The binder, a nanobody, covers a largely helical surface of a DUF7793 domain-containing protein from Actinomycetes, where hydrophobic side chains lie among arginines and other polar residues. Every structure and binding effect described here is computed, not measured.

Target: MATADKGYRVSWDERAGVARTDWQPGAHCDLALAKAIDEEIHALGRGRVLSLVDLRDGVQIDRDAREYFIDQNPHYRAVALVADNAPARMLANFFLGLKRGENPVRMFGSEADAIAWLQAQP

Starting binder: DVQLVESGGGLVQPGGSLRLSCAASGRTSSIIISGWFRQAPGKEREFVVAILKNGATEDAVSLEGRFTISRDNAKNTVYLQINSLRPEDTAVYYCASDADPDFKNMYSEEGWDYWGQGTLVTVSS

This is the structural model for those sequences.
Amino acid sequence: MATADKGYRVSWDERAGVARTDWQPGAHCDLALAKAIDEEIHALGRGRVLSLVDLRDGVQIDRDAREYFIDQNPHYRAVALVADNAPARMLANFFLGLKRGENPVRMFGSEADAIAWLQAQP
Amino acid sequence: DVQLVESGGGLVQPGGSLRLSCAASGRTSSIIISGWFRQAPGKEREFVVAILKNGATEDAVSLEGRFTISRDNAKNTVYLQINSLRPEDTAVYYCASDADPDFKNMYSEEGWDYWGQGTLVTVSS
């Protein structure tokens, strides 16, 4: 039974060793969806993961969902945000301005650079 | 509610500079993003530049870095510095802001809840 379309996809990239979060164009992430994404990443069974979040397709993330993601940062080894357009960069910069944990979060203009940086993290 | 009032428009010569101001009042602590749009005669309103509360900025690439946004949080005021003015910069300049931005719509006026009434900049030809 395939899962219903949720506007996002969490997957494990075996070659890169990273968890991916991808969005469908026009996606809207409320708090319930943010919690579901976090649960799916945990369910991958890989412990604290290197995480790649692709913001290029223009997801809208509600205020409480944004706060939730920031509060969950200690559960990740490192997070790379991929943003190659002004709206995506502004969303990524907004998240970076709210960051409260010590685990690295960084924005990249390309997926390749993001993966390389993640793979270099301890 | 937020009210926005622009000032600083006027007639300038090519190559000159101008600083526009946008004073915000009301629930200003809720503002997350501020920006400027402009509308030249016979054209649609177009995005110029935006600034986040934390200072991050994005501008329209076609403007070649001649437009700089800044803010003074103590005065609840956002500024637009326009340098090397050209006749094609003649337009009504609008300040805009939003309390819960939908960043994917930041280029479009539908992505912004609050607007000023505009200030006219005329560059002589």

Numbering is sequential along each chain, not by an antibody scheme. Each step makes replacements in the baseline, the best binder so far, within its binding loops (CDR1 to CDR3).

## Step 1

Is the F103Y/M106F variant a weaker or stronger partner for the target?

Prediction: Much weaker, it appears. In CDR3, Phe103 rests on target Met90, Leu91 and Phe94, and Met106 on target Pro87 and Met90. An added hydroxyl and a rigid ring may fit this hydrophobic patch poorly, but no reliable complex emerges.

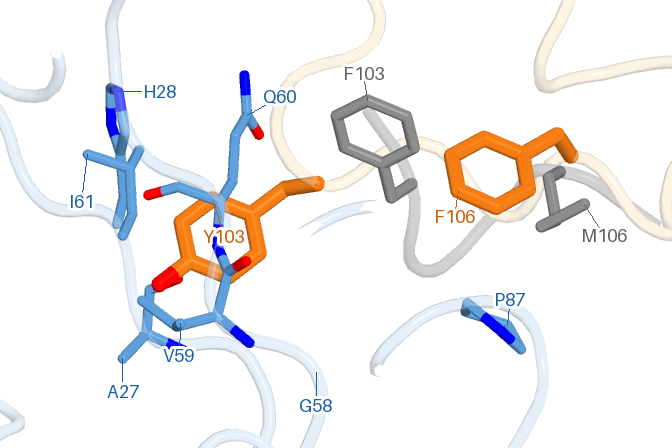
F103Y/M106F overlaid on the baseline pose near target Gln60 and Pro87, with old side chains gray, new ones orange and target residues blue. The close-ups each come from a single predicted structure, whose polar contacts are dashed; the discussion ignores those that don't recur across predictions.

## Step 2

Is A50P/L52P bad news for binding?

Prediction: Yes, very bad news. In CDR2, Ala50 grazes target Met90, while Leu52 covers target Met90, Asn93 and Phe94. The variant's placement is uncertain; prolines, which restrict the backbone and remove its amide hydrogens, may distort this segment.

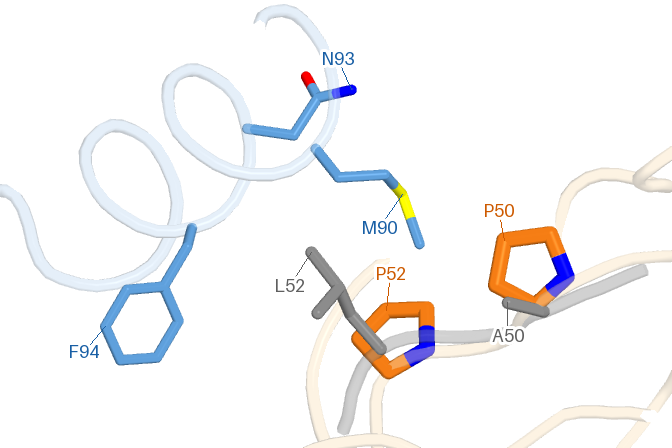
A50P/L52P overlaid on the baseline pose near target Met90, Asn93 and Phe94.

## Step 3

Claim: A50V/M106K binds better than the baseline. Agree or disagree?

Prediction: Disagree; it binds far worse. No dependable arrangement is found. Lysine may bring an unwelcome charge to target Pro87 and Met90, and branched valine may crowd the space around binder position 50.

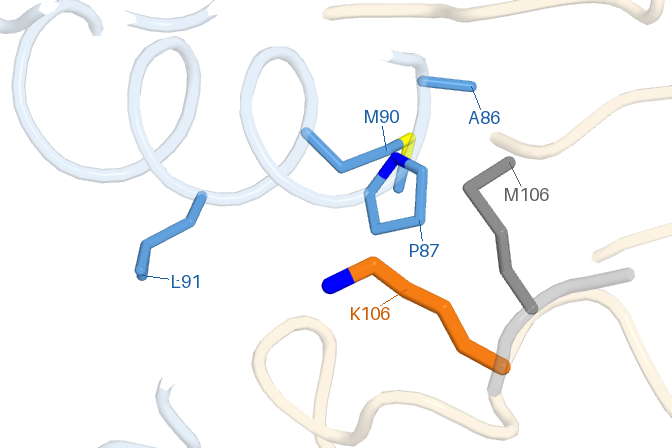
M106K beside target Pro87 and Met90.

## Step 4

Is binding worse or better with E58Y/K104T?

Prediction: Far worse. Binder Glu58 lies against target Ala86 and Met90 and forms a salt bridge with Arg89, whereas binder Lys104 only skims the surface. Neutral tyrosine cannot keep that bridge, a plausible cost, though the variant cannot be placed reliably.

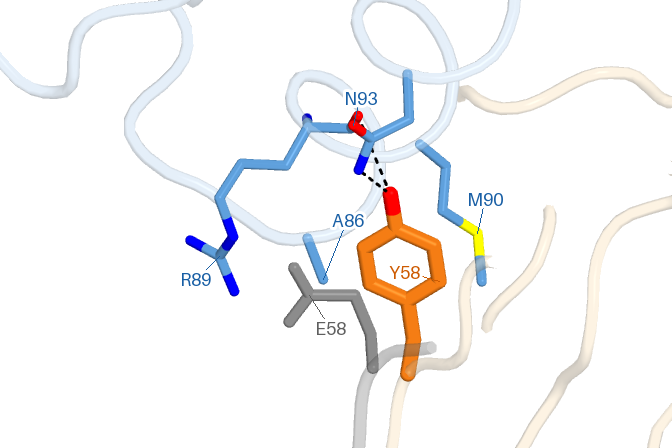
E58Y beside target Ala86, Arg89 and Met90.

## Step 5

Does P101G/K104R make a weaker or stronger partner?

Prediction: Much weaker, it appears. Binder Arg104 gains hydrogen bonds to target Gln60 and the backbone of Gly26 and Ala27. However, binder Asp100 trades its salt bridge with target Arg66 for a backbone hydrogen bond. Glycine, which grazes Arg66 as proline does, may loosen CDR3.

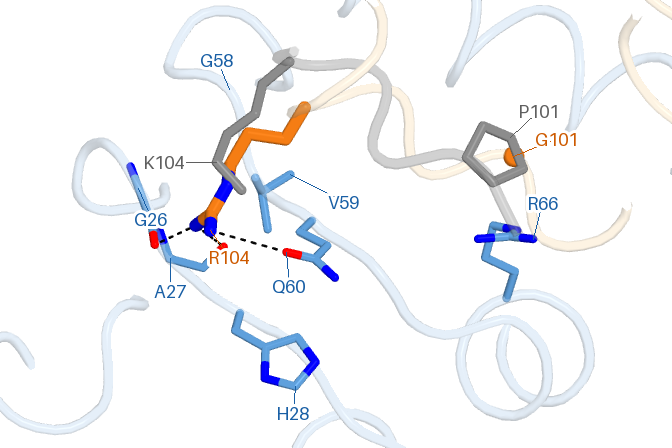
P101G/K104R near target Gly26, Ala27, Gln60 and Arg66.

## Step 6

May I ask whether A99P/Y107M is bad news for binding?

Prediction: No, it's good news, and both replacements enter the baseline. Binder Pro99 keeps the backbone hydrogen bond to target Arg63, while Met107 retains tyrosine's contact with target Pro87 but not Ala86. These contacts don't explain the gain; proline may steady CDR3.

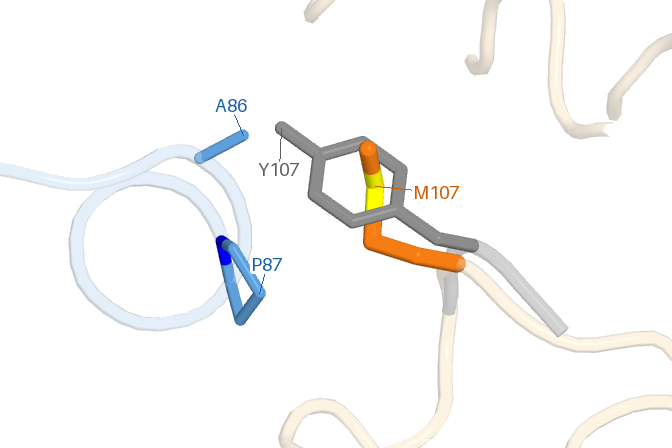
Y107M beside target Ala86 and Pro87.

## Step 7

Claim: A50M/D102W binds better than this new baseline. Agree or disagree?

Prediction: Disagree; it binds far worse. Much larger side chains replace binder Ala50, near target Met90, and binder Asp102, against target Gln60. Crowding is possible, although there is no trustworthy structure to show it.

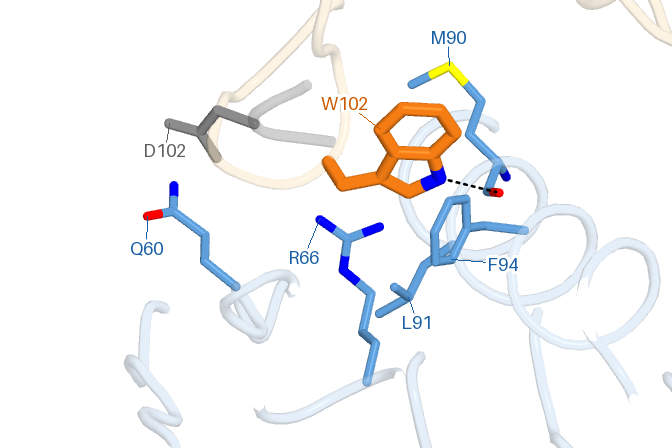
D102W near target Gln60, Arg66 and Phe94.

## Step 8

Is binding worse or better with I32V/K104L?

Prediction: Neither; it is about unchanged, so the baseline stays. In CDR1, the smaller Val32 still reaches target Phe94. Binder Leu104 settles against target Gly26, Gly58 and Gln60, while binder Met107 leaves target Pro87, so gains and losses may cancel.

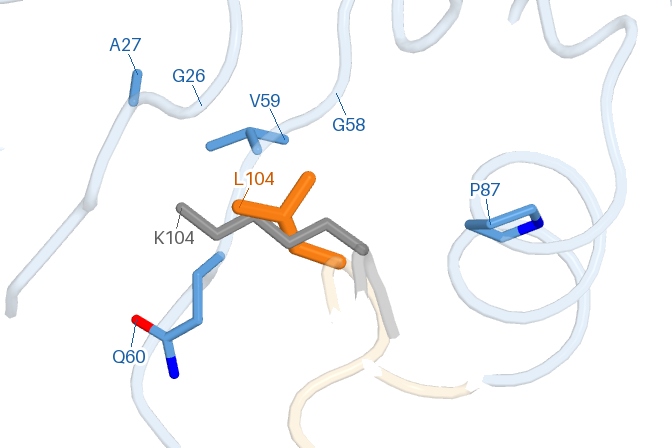
K104L beside target Gly26, Gly58 and Gln60.

## Step 9

Is the P99N/D102A variant a weaker or stronger partner?

Prediction: Much weaker, it appears. Asparagine removes proline's constraint where the binder's backbone bonds to target Arg63, and alanine shortens the side chain meeting target Gln60. Either could matter, and the new contacts remain uncertain.

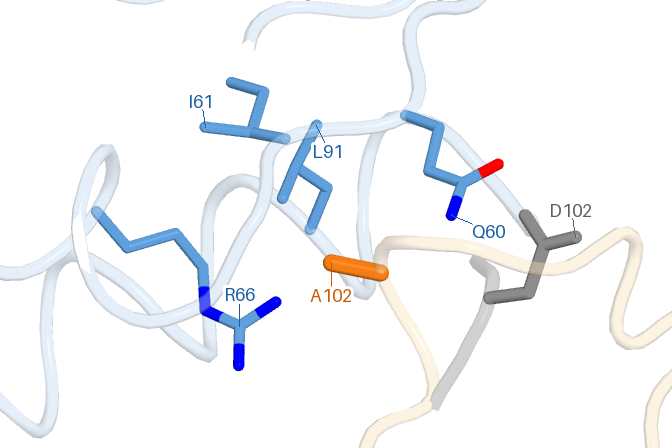
D102A overlaid on the baseline pose near target Gln60 and Arg66.

## Step 10

Would L52F/F103I be bad news for binding?

Prediction: Yes, very bad news. Both original side chains touch target Met90 and Phe94. Their replacements are also hydrophobic, yet yield no convincing complex, suggesting that shape matters here as well as oiliness.

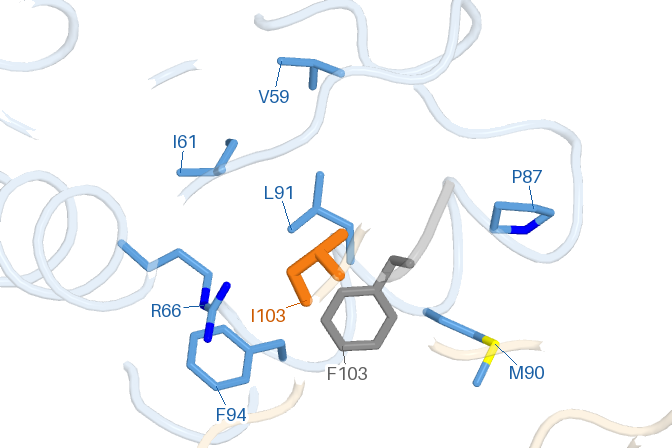
F103I near target Met90, Leu91 and Phe94.

## Step 11

Claim: F103L/K104L binds better than the baseline. Agree or disagree?

Prediction: Disagree; it binds far worse. Binder Leu103 keeps target Met90 and Leu91 but loses Phe94, and binder Leu104 touches target Gly58. Since K104L is tolerated in step 8, suspicion falls on the missing ring, though neither replacement is tested alone.

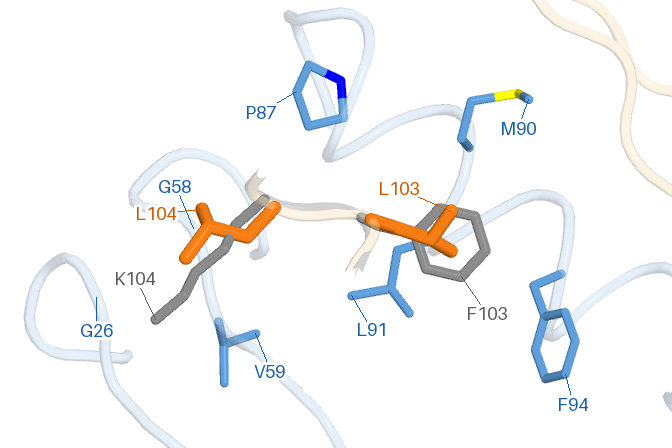
F103L/K104L near target Gly58, Met90, Leu91 and Phe94.

## Step 12

Is binding worse or better with L52R/D102H?

Prediction: Far worse. Arginine puts a charge where leucine meets target Met90 and Phe94, and histidine removes a negative charge beside target Gln60. Burying arginine could be costly, but the variant's position is unresolved.

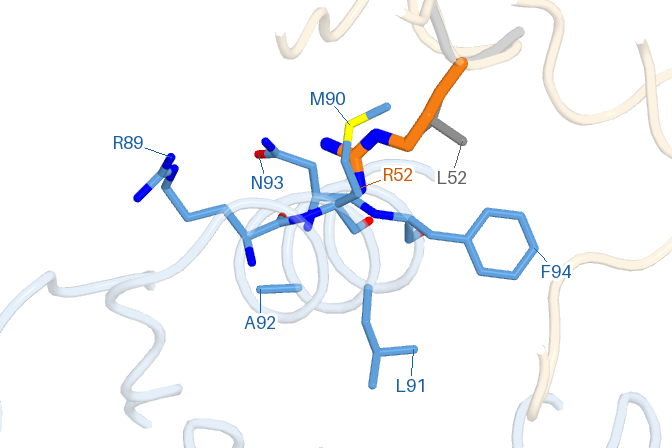
L52R overlaid on the baseline pose near target Met90, Asn93 and Phe94.

## Step 13

Does L52M/F103Y make a weaker or stronger partner?

Prediction: Much weaker, it appears. Binder Met52 keeps only target Met90. Binder Tyr103 reaches target Arg66 and bonds through its backbone to Gln60, but neither replacement holds target Phe94, and binder Met106 loses target Pro87. The lost hydrophobic packing probably outweighs the additions.

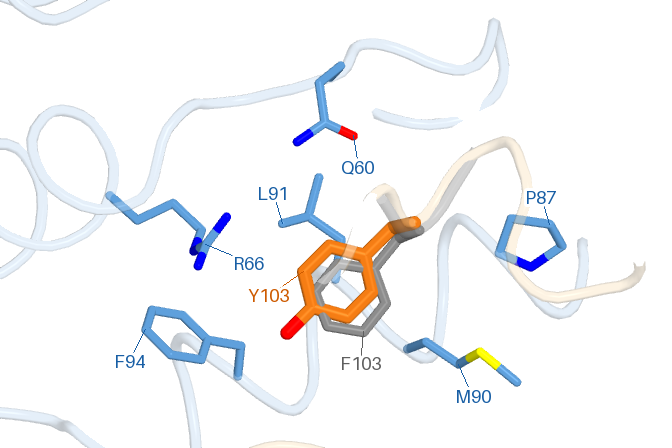
F103Y near target Gln60, Arg66 and Phe94.

## Step 14

May I ask whether I32L/A56R is bad news for binding?

Prediction: Yes, very bad news. Binder Arg56 adds a hydrogen bond to target Asn93 and contact with Leu96, and packing grows elsewhere. But binder Leu32 shifts from target Phe94 to Arg63, and binder Pro99 loses its bond to that arginine. Those losses may matter more.

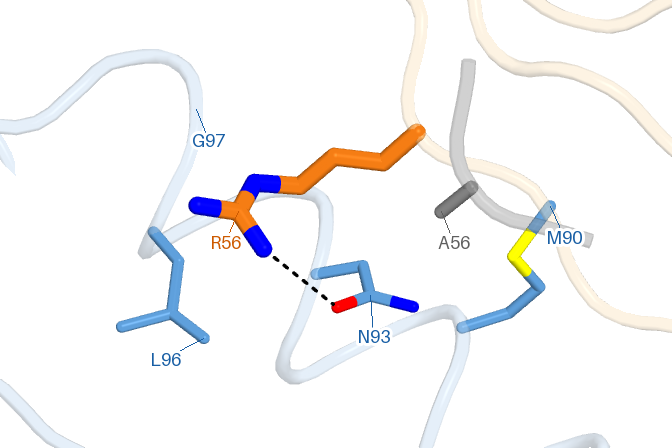
A56R beside target Asn93 and Leu96.

## Step 15

Claim: K53Y/K104P binds better than the baseline. Agree or disagree?

Prediction: Agree, it binds better, and both replacements are carried forward. Binder Lys53 has no steady contact, whereas Tyr53 lies against target Phe94, Gly97 and Leu98 and hydrogen-bonds to the backbone of Phe94 and Leu98. Binder Pro104 turns glancing contact with target Val59 and Gln60 into packing. Binder Ile32 and Phe103 also reach target Arg63 and Arg66, respectively. Tyrosine may extend the hydrophobic interface while proline stiffens CDR3, but their contributions cannot be separated.

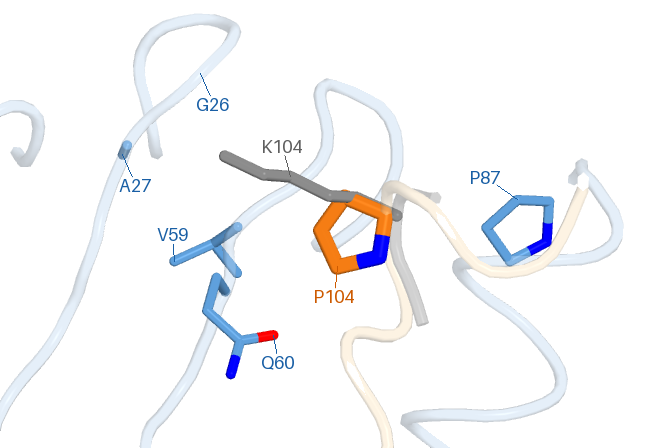
K104P beside target Val59 and Gln60.

## Step 16

Is binding worse or better with F103W/P104N?

Prediction: Far worse. Binder Trp103 keeps the hydrophobic contacts but loses target Arg66, and binder Asn104 exchanges target Gln60 for Gly58. A bulkier ring or a looser loop could be responsible.

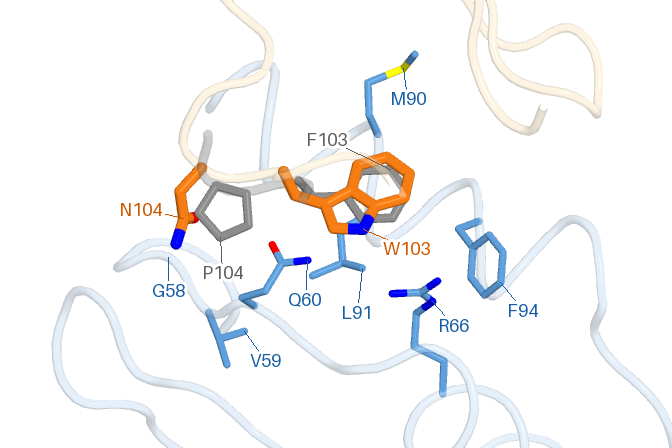
F103W/P104N near target Gly58, Gln60, Arg66 and Phe94.

## Step 17

Is the L52Y/D100Q variant a weaker or stronger partner?

Prediction: Much weaker, it appears. Neutral glutamine cannot reproduce binder Asp100's salt bridge with target Arg66, and tyrosine may be too large for leucine's place on target Met90 and Phe94. No reliable structure settles the cause.

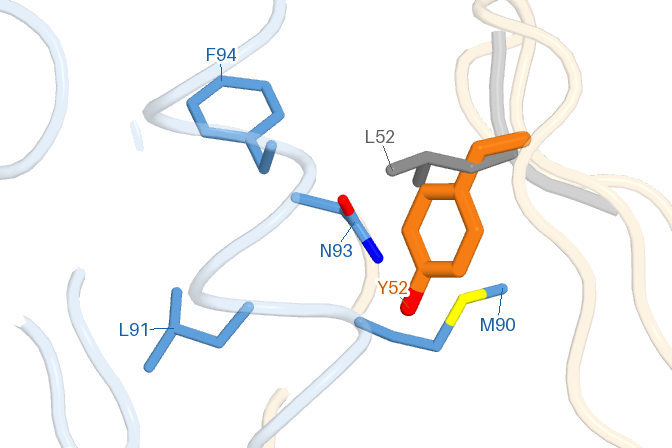
L52Y overlaid on the baseline pose near target Met90 and Phe94.

## Step 18

Is T57V/P101Y bad news for binding?

Prediction: Yes, very bad news. Both positions only brush the target before and after, and binder Met106 even gains target Ala86. The contacts don't explain the decline; Thr57 or Pro101 may support the binder's own shape.

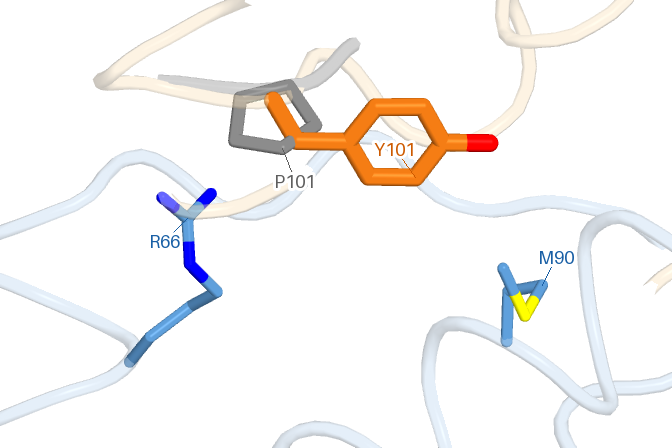
P101Y near target Arg66 and Met90.

## What the target wants

The best design carries K53Y/A99P/K104P/Y107M. It has a confidently modelled interface and is predicted to bind far better than the start.

Final binder: DVQLVESGGGLVQPGGSLRLSCAASGRTSSIIISGWFRQAPGKEREFVVAILYNGATEDAVSLEGRFTISRDNAKNTVYLQINSLRPEDTAVYYCASDPDPDFPNMMSEEGWDYWGQGTLVTVSS

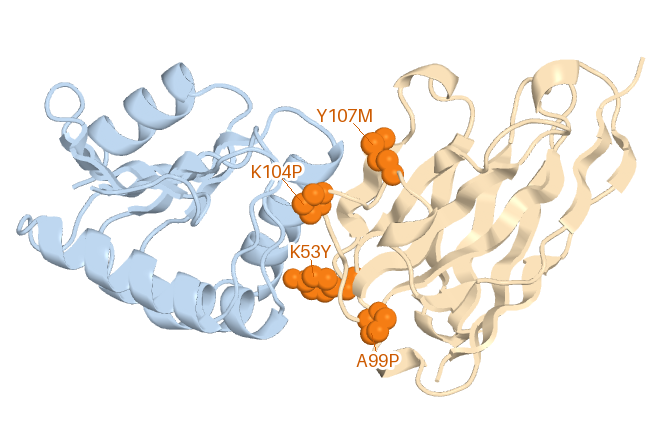
The final complex, with the target pale blue, the binder pale orange and side chains that differ from the start as orange spheres.

The predictions favor closely fitted hydrophobic cover for target Pro87, Met90, Leu91 and Phe94, supplied by binder Ile32, Ile33, Leu52, Phe103, Met106 and Met107, with Tyr53 extending it to target Leu98. Around this patch, they favor acidic binder residues at 58 and 100, facing target Arg89 and Arg66, and hydrogen bonds from binder Asn54 to target Asn93 and from the binder's Pro99 backbone to target Arg63. Prolines at binder positions 99, 101 and 104 may hold CDR3 in shape.

They disfavor every variant that replaces binder Ala50, Leu52, Pro101, Asp102, Phe103 or Met106, although paired replacements leave individual blame uncertain. They also argue against putting charge on the hydrophobic patch, or gaining peripheral contacts at the expense of a salt bridge or of packing on target Phe94.